# Mutating a nanobody against a bacterial DUF3224 domain-containing protein

Target sequence: MQRIIGEFTVELTPQQDEKAMGRMLLSKAYSGDLSGNSFGQMLSVRTDEPGSAGYVAMETVTGSLAGKNGTFSLQHSGIMSRGEQQLTIVVVPDSATGELTGLYGNMQIQNVDGKHFYDFEYAFAK

Starting nanobody (VHH): EVQLVESGGGVVQPGGSLRLSCAASGFTFSSNDMYWYRQAAGIERELIASITNDGSTAYVKSVKGRFTISRDNSENTMYLQMNSLRAEDTGLYYCATPKYSQSPFSQELHWGQGTLVTVSS

Modelled complex:
């Protein structure tokens, strides 16, 4: 497995569904050894208990990973339980195209001073 | 109480080297990932290097090949070896580790106080 770190920006656009939990359109710009743009959607539920919530998201990235061009998709699953977080972000199996074919891996993200950072661990299946 | 204490900053000339240390206490160091951030004057903090609890490392492009992150779990200490220093590396260097999150989207961090690195000709 290889690991890279870098930055991204994100825009979440709330959607007004009829009887929805929180739904947002997700748009990201990745910088660094993973560079490109992504589009996707997020669903979330917040609770009356501070620090307890859940979300899922799907996004498709178009761009470059360590000089290889293509697309791939990421699946997010996040749970917060009274401030304790369990967050997984994984490459959707067989979602990658172009030079990224066979990509698999997982991502961690951080929010610091309004900036977002990624830590992406990845490999290519043969 | 979580404490992170950076040391080893100083003034060096371009091309020089420094080794930063981060002494950690108040948590199980060997079970936690660790990070180095830096902050130049007038700019937000940026992630520059990370190391997992089992020693896997990652770097941003601007420091890759020049900086080396490492850890000694028996001493509860993380290090940053900085070689081939440039003026653009000047800034306050922080170590960080995960803490409880109030954000549904990302991890919050515990921070040290920072150690100043000045690269000047």
């Amino acid at each position: 497995m290889q690991r890279i770190i870098g930055e991204f920006t994100v825009e979440l656009t709330p959607q007004q569904d009829e009887k929805a939990m929180g739904r947002m359109l997700l748009s990201k710009a990745y910088s660094g050894d993973l560079s490109g743009n992504s589009f996707g959607q997020m669903l979330s539920v917040r609770t009356d208990e501070p620090g307890s919530a859940g979300y899922v998201a799907m996004e498709t990235v178009t761009g470059s990973l360590a000089g290889k061009n293509g697309t791939f998709s990421l699946q997010h699953s996040g749970i917060m339980s009274r401030g304790e977080q369990q967050l997984t972000i994984v490459v959707v199996p067989d979602s990658a195209t172009g030079e990224l074919t066979g990509l698999y891996g997982n991502m961690q993200i951080q929010n610091v001073d309004g900036k977002h950072f990624y830590d992406f661990e990845y490999a290519f299946a043969k | 109480e979580v404490q992170l204490v950076e040391s080893g900053g100083g003034v060096v000339q371009p091309g020089g080297s420094l080794r930063l240390s981060c002494a950690a206490s108040g948590f199980t160091f060997s079970s936690n990932d660790m990070y180095w951030y830096r902050q130049a004057a007038g700019i937000e903090r940026e992630l520059i290097a990370s190391i997992t609890n089992d020693g896997s490392t990652a770097y941003v492009k601007s420091v890759k090949g020049r900086f080396t992150i490492s850890r000694d779990n028996s001493e509860n200490t993380m290090y940053l070896q900085m070689n081939s220093l440039r003026a653009e590396d000047t800034g306050l260097y922080y170590c960080a580790t995960p803490k409880y999150s109030q954000s549904p989207f990302s991890q919050e961090l515990h921070w040290g106080q920072g150690t100043l690195v000045t690269v000047s000709s």

The site lies mostly on the target's β-strands. The nanobody's CDR2 meets target R3, I4, I5 and D119, its framework covers target I5, V112 and F117, and its CDR3 reaches target M42, Y55, Q85 and I109 to N111. Numbering is sequential along each chain. All structures and binding outcomes are computed, not measured.

## Round 1: F105T

The F105T variant shows essentially unchanged predicted binding, so the start remains the running best. In CDR3, phenylalanine rests against target M42 and Y55, while threonine reaches only M42. The ring's extra contact appears to add little at this stage.

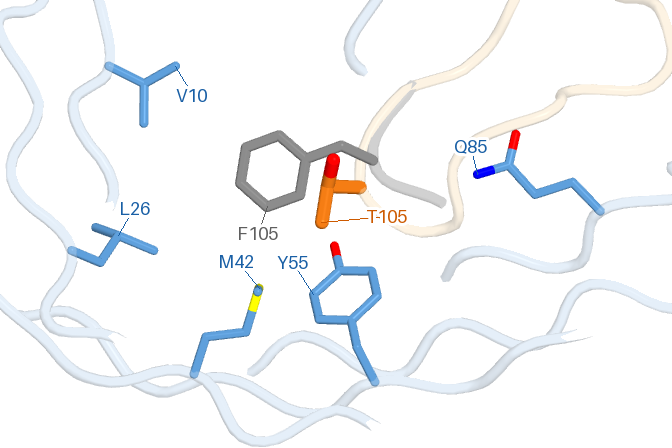
F105T, with the old side chain gray, the new one orange, and target residues including M42 and Y55 blue. Dashes in these pictures mark polar contacts in a single prediction; some don't hold up in repeat predictions, and the text doesn't count them.

## Round 2: S56E and Y100L

If the binder undergoes S56E and Y100L, the complex is expected to form less readily. S56 in CDR2 makes a backbone hydrogen bond to target R3, and Y100 in CDR3 lies against target G83 and E84. The variant cannot be placed reliably, and neither mutation can be blamed alone.

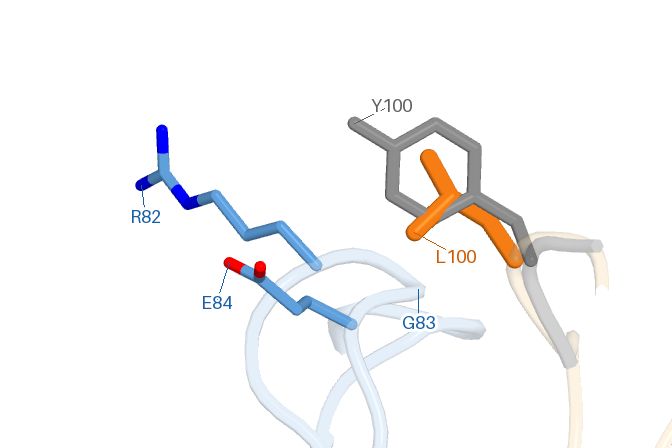
Y100L beside target R82, G83 and E84.

## Round 3: S56D

For predicted binding, S56D is strongly detrimental. An acid might seem a good partner for target R3, but the serine's backbone hydrogen bond gives way to an uncertain binding geometry, leaving the cause unexplained.

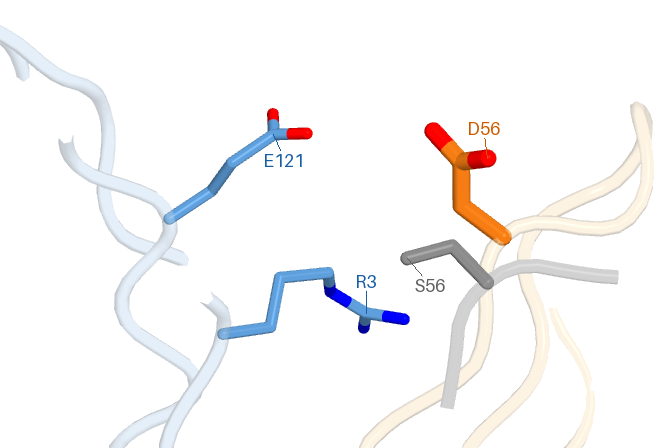
S56D with target R3 and E121.

## Round 4: S106G

Benchmarked against the running best, S106G ranks higher for predicted binding and is carried forward. Serine in CDR3 presses against target I109, Q110 and N111, which glycine only grazes.

The loop resettles: P104 takes over target M42 from F105, which gains target L12 and N111, while S101 releases target G83 and Q85. Glycine's small size and flexibility may permit a better fit.

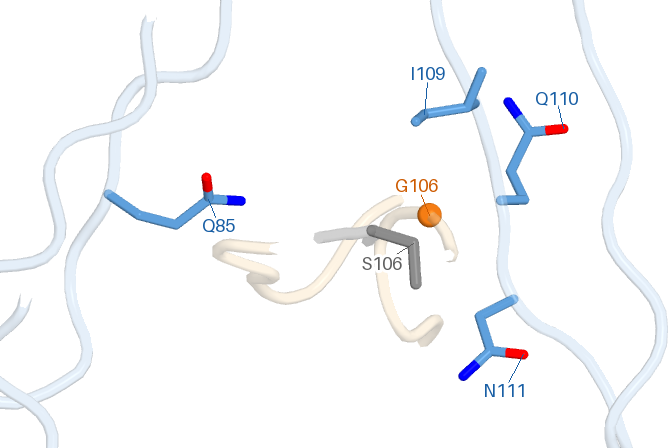
S106G near target I109, Q110 and N111.

## Round 5: Q102F

As a variant of the running best, Q102F is predicted to be a weaker binder. Glutamine in CDR3 contacts target M80 and Q85. Phenylalanine spreads over target A53, G54, Y55, G78 and M80, with a backbone hydrogen bond to Q85. The broader contact does not explain the loss, although bulk may suit this position poorly.

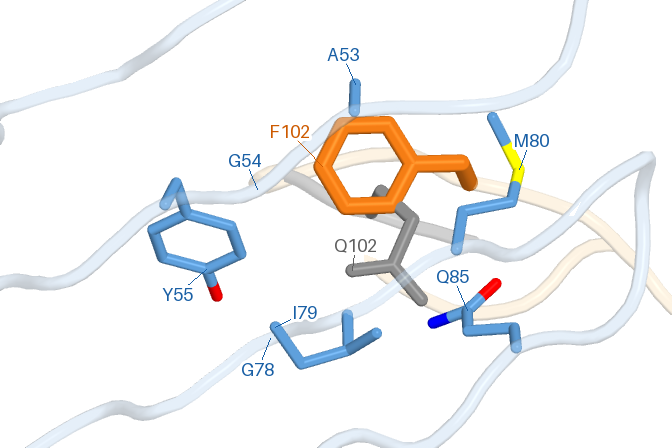
Q102F among target Y55, M80 and Q85.

## Round 6: S103L and P104I

The modeled complex suggests that S103L with P104I, both in CDR3, greatly loosens binding. Serine only brushes target I109, whereas leucine lies against target G54, Y55 and G78 to M80, with a backbone hydrogen bond to Y55. Isoleucine keeps proline's contacts with target M42 and Y55 and adds L12.

Binder E108, however, loses its hydrogen bond to target N111. Extra bulk, loss of proline's rigidity, or both may distort the loop.

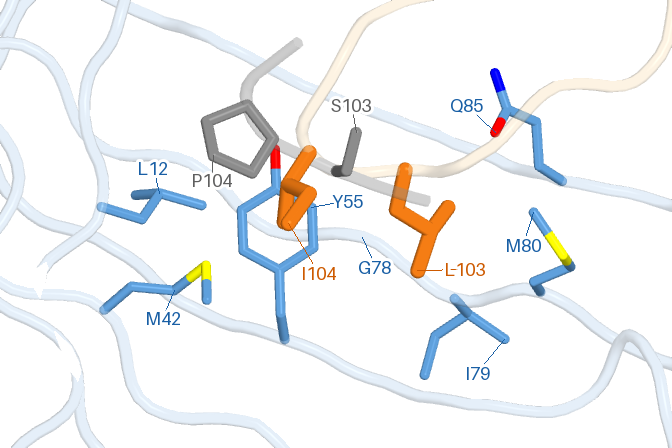
S103L and P104I with target L12, M42, Y55 and M80.

## Round 7: S50R

The S50R variant shows much poorer predicted binding. S50 in CDR2 hydrogen-bonds to both target R3 and D119, and with arginine no dependable complex emerges. A long cation probably cannot fit where the small hydroxyl bridges this pair.

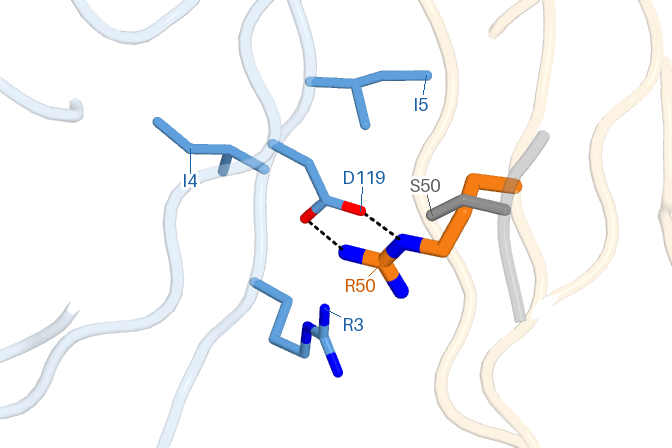
S50R beside target R3, I5 and D119.

## Round 8: Q102G and E108G

With Q102G and E108G, the complex is expected to form far less readily. These CDR3 mutations remove a glutamine that touches target M80 and Q85 and a glutamate that hydrogen-bonds to target N111. The variant's placement is uncertain, and either lost contacts or excess flexibility could be responsible.

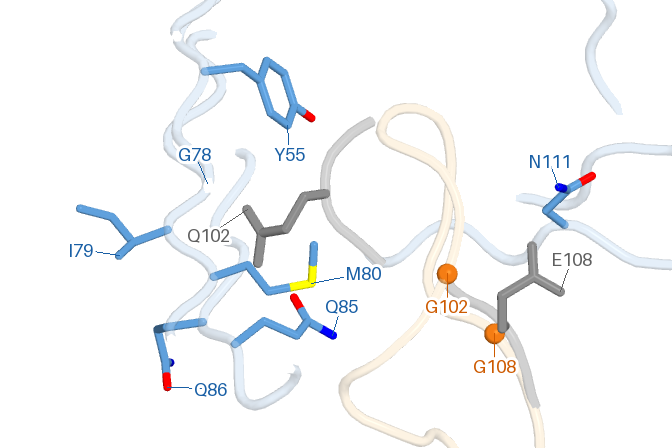
Q102G and E108G, superimposed on the earlier pose, near target M80, Q85 and N111.

## Round 9: D33R

For predicted binding, D33R is beneficial, and it joins S106G in the running best. Aspartate in CDR1 has no stable target partner, while arginine forms a salt bridge with target D119 and touches Q108. The new charge pair apparently outweighs repulsion from nearby target R3.

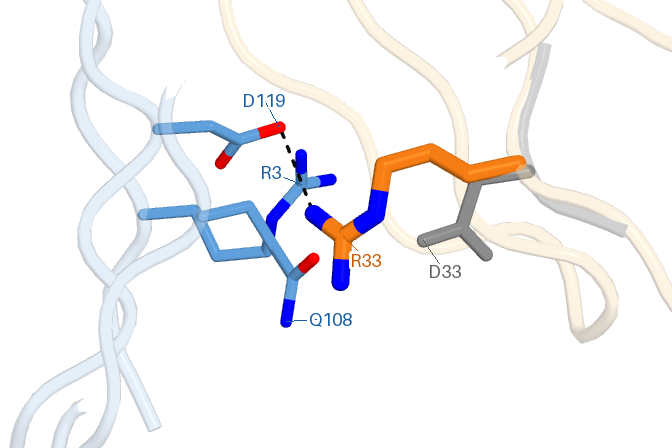
D33R with target R3, Q108 and D119.

## Round 10: S50R

Benchmarked against the running best, now carrying R33, S50R ranks far lower for predicted binding. Replacing the hydroxyl that links target R3 and D119 again leaves no reliable arrangement. Arginine's value near target D119 seems to depend on where it is anchored.

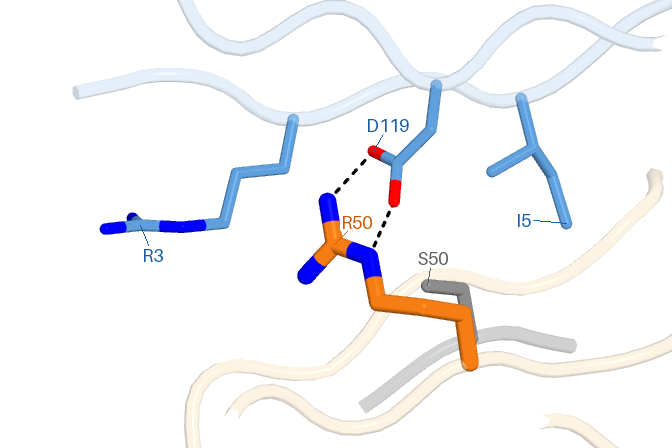
S50R near target R3, I5 and D119.

## Round 11: S103L

As a variant of the running best, S103L is a weaker predicted binder. Serine skims target Y55 and I109. Leucine settles against target Y55 and M80, while binder Q102 loses its own contact with target M80. The larger side chain may be displacing its neighbor.

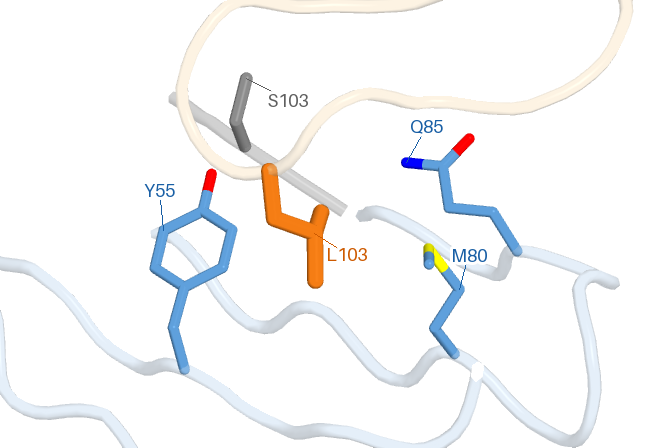
S103L beside target Y55, M80 and Q85.

## Round 12: T52D and G106E

The modeled complex suggests that T52D with G106E sharply loosens binding. Threonine in CDR2 rests on target R3, whereas aspartate sits near the like-charged target E121. Glutamate contacts target I109 to N111 and hydrogen-bonds to N111 and H116.

Despite some gains elsewhere, binder Y100 and S101 lose target Q85, and Q102 loses target M80. Charge repulsion and a shifted CDR3 are both plausible causes.

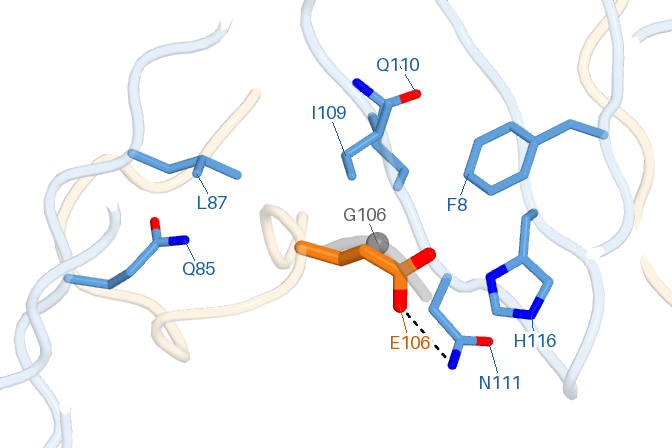
G106E among target I109, Q110, N111 and H116.

## Round 13: R33N and S50R

The variant with R33N and S50R shows far poorer predicted binding. It gives up the residues that form the salt bridge to target D119 and the hydrogen bonds to target R3 and D119, and it has no well-defined pose. Removing R33 does not rescue S50R, so repulsion between the two binder arginines is unlikely to be the whole problem.

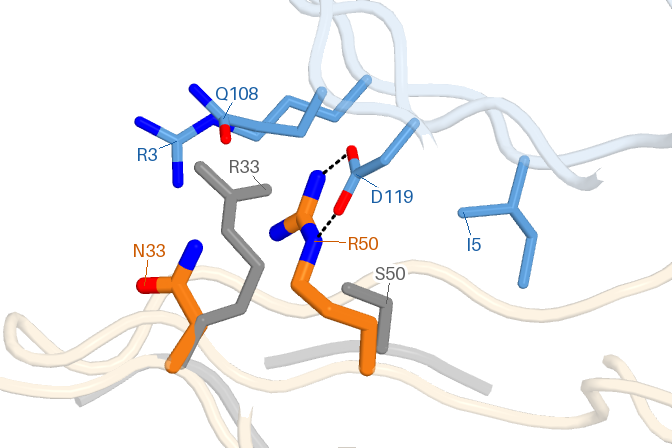
R33N and S50R with target R3, Q108 and D119.

## Round 14: A58S

If the binder undergoes A58S, the complex is predicted to form much less readily. Alanine in CDR2 nestles against target R3, I4 and I5, but serine retains only R3. Even one added hydroxyl appears to disrupt this close, partly nonpolar fit.

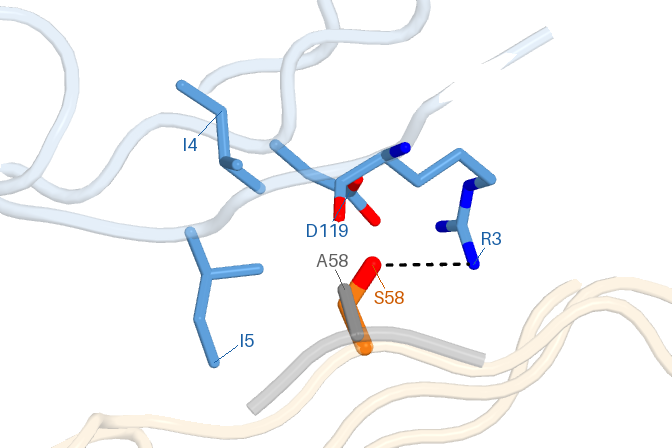
A58S beside target R3, I4 and I5.

## Round 15: S101T

For predicted binding, S101T is roughly neutral, and it is not kept. Either residue at this CDR3 position makes a backbone hydrogen bond to target Q85, which seems indifferent to the extra methyl group.

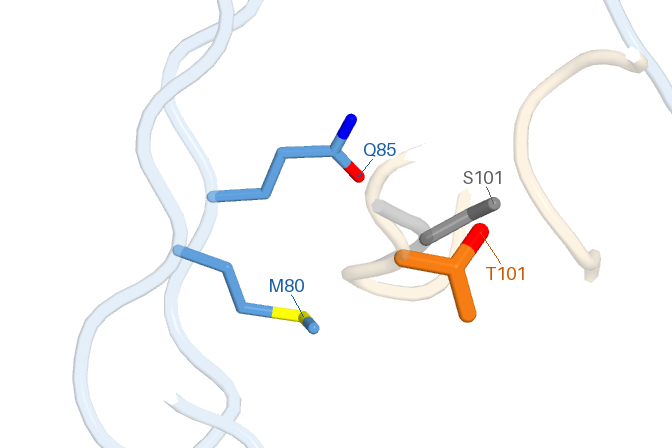
S101T near target M80 and Q85.

## Round 16: Y100N and Q102S

Benchmarked against the running best, Y100N with Q102S ranks higher for predicted binding, and both are kept. Tyrosine lies against target M80, G83 and Q85, whereas asparagine touches target E84 and pairs backbone to backbone with Q85. At position 102, contact with target M80 gives way to a hydrogen bond with Q85.

Binder S101 loses its bond to target Q85, and P104 leaves target L12. Smaller polar residues may seat the loop better along the strand, but their separate contributions are unknown.

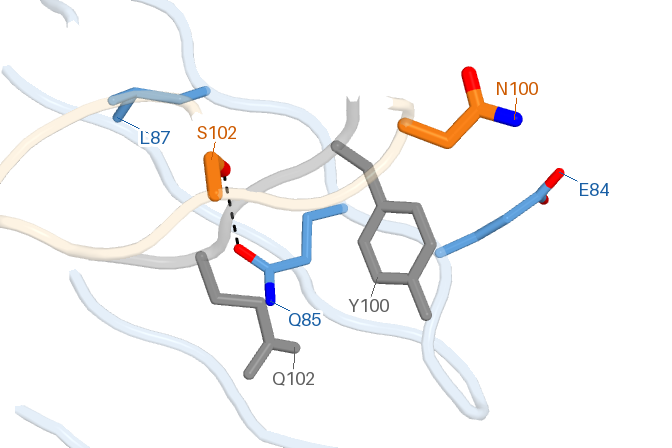
Y100N and Q102S, with the two binders superimposed, near target E84, Q85 and L87.

## Round 17: G106Q

As a variant of the running best, G106Q is predicted to be a much weaker binder. Glycine hardly engages target I109 to N111, while glutamine hydrogen-bonds to target N111 and makes a backbone bond to Q85. Binder P104 and F105 gain contacts, but N100 and S102 lose their bonds to target Q85. As in round 12, a long side chain here may push the loop out of place.

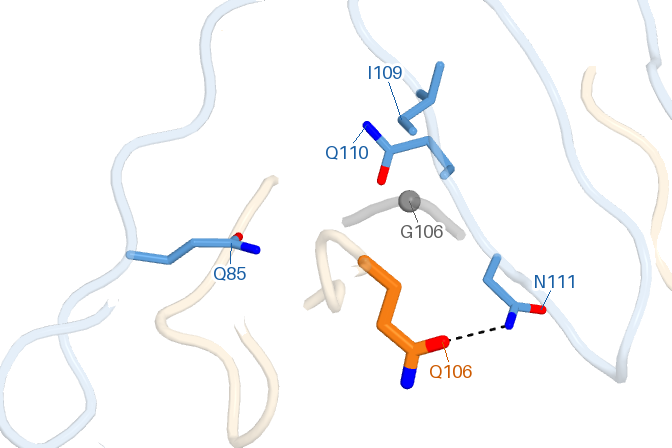
G106Q with target Q85, I109, Q110 and N111.

## Round 18: R33D and N100Y

The modeled complex suggests that R33D with N100Y, restoring two starting residues, greatly loosens binding. Aspartate forfeits the salt bridge to target D119, tyrosine touches target Q85 without the backbone pairing, and binder A58 loses target I5. This agrees with rounds 9 and 16, though it does not separate the two mutations.

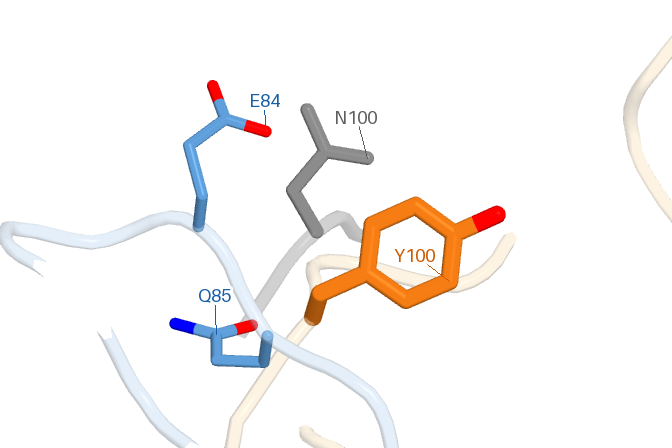
N100Y beside target E84 and Q85.

## The design with D33R, Y100N, Q102S and S106G

The overall best comes from round 16 and ranks far above the start for predicted binding, with a confidently modeled interface.

Final sequence: EVQLVESGGGVVQPGGSLRLSCAASGFTFSSNRMYWYRQAAGIERELIASITNDGSTAYVKSVKGRFTISRDNSENTMYLQMNSLRAEDTGLYYCATPKNSSSPFGQELHWGQGTLVTVSS

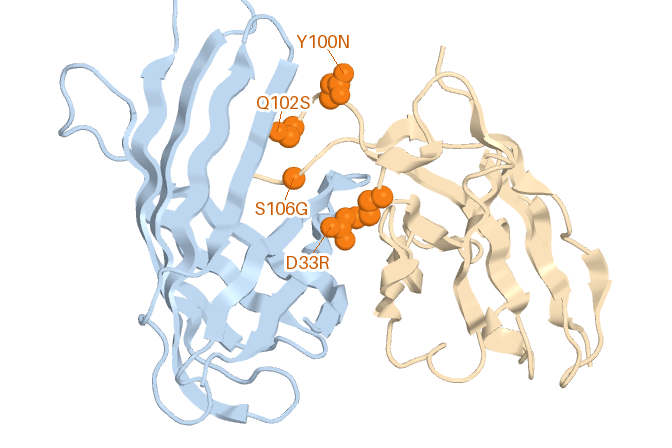
The whole complex, with the target pale blue, the binder pale orange and the mutated side chains as orange spheres.

## What this target wants from a binder

Around target R3, I5 and D119, the predictions favor arginine at binder position 33 for a salt bridge, serine at 50 for bridging hydrogen bonds, and alanine at 58 for close packing. They disfavor arginine at 50, a hydroxyl at 58, and an acid at 56 or possibly 52.

In CDR3, they favor glycine at 106 and the small polar pair N100 and S102 against target Q85. Large hydrophobic residues at 102 or 103 and long side chains at 106 add contacts yet accompany poorer predicted binding. P104 against target M42 and Y55, and E108 bonded to target N111, seem worth retaining, although neither is mutated alone. Threonine is tolerated at 101 and, in the starting loop, at 105.

Untested binder residues complete the modeled interface. Y37, L47, V60 and W111 cover the nonpolar target I5, V112 and F117, Y35 hydrogen-bonds to target Q110, R45 pairs with target D113, and the Q107 backbone bonds to target I109 and N111. Around this core, the predictions favor well-placed polar bonds and an uncrowded loop over added bulk.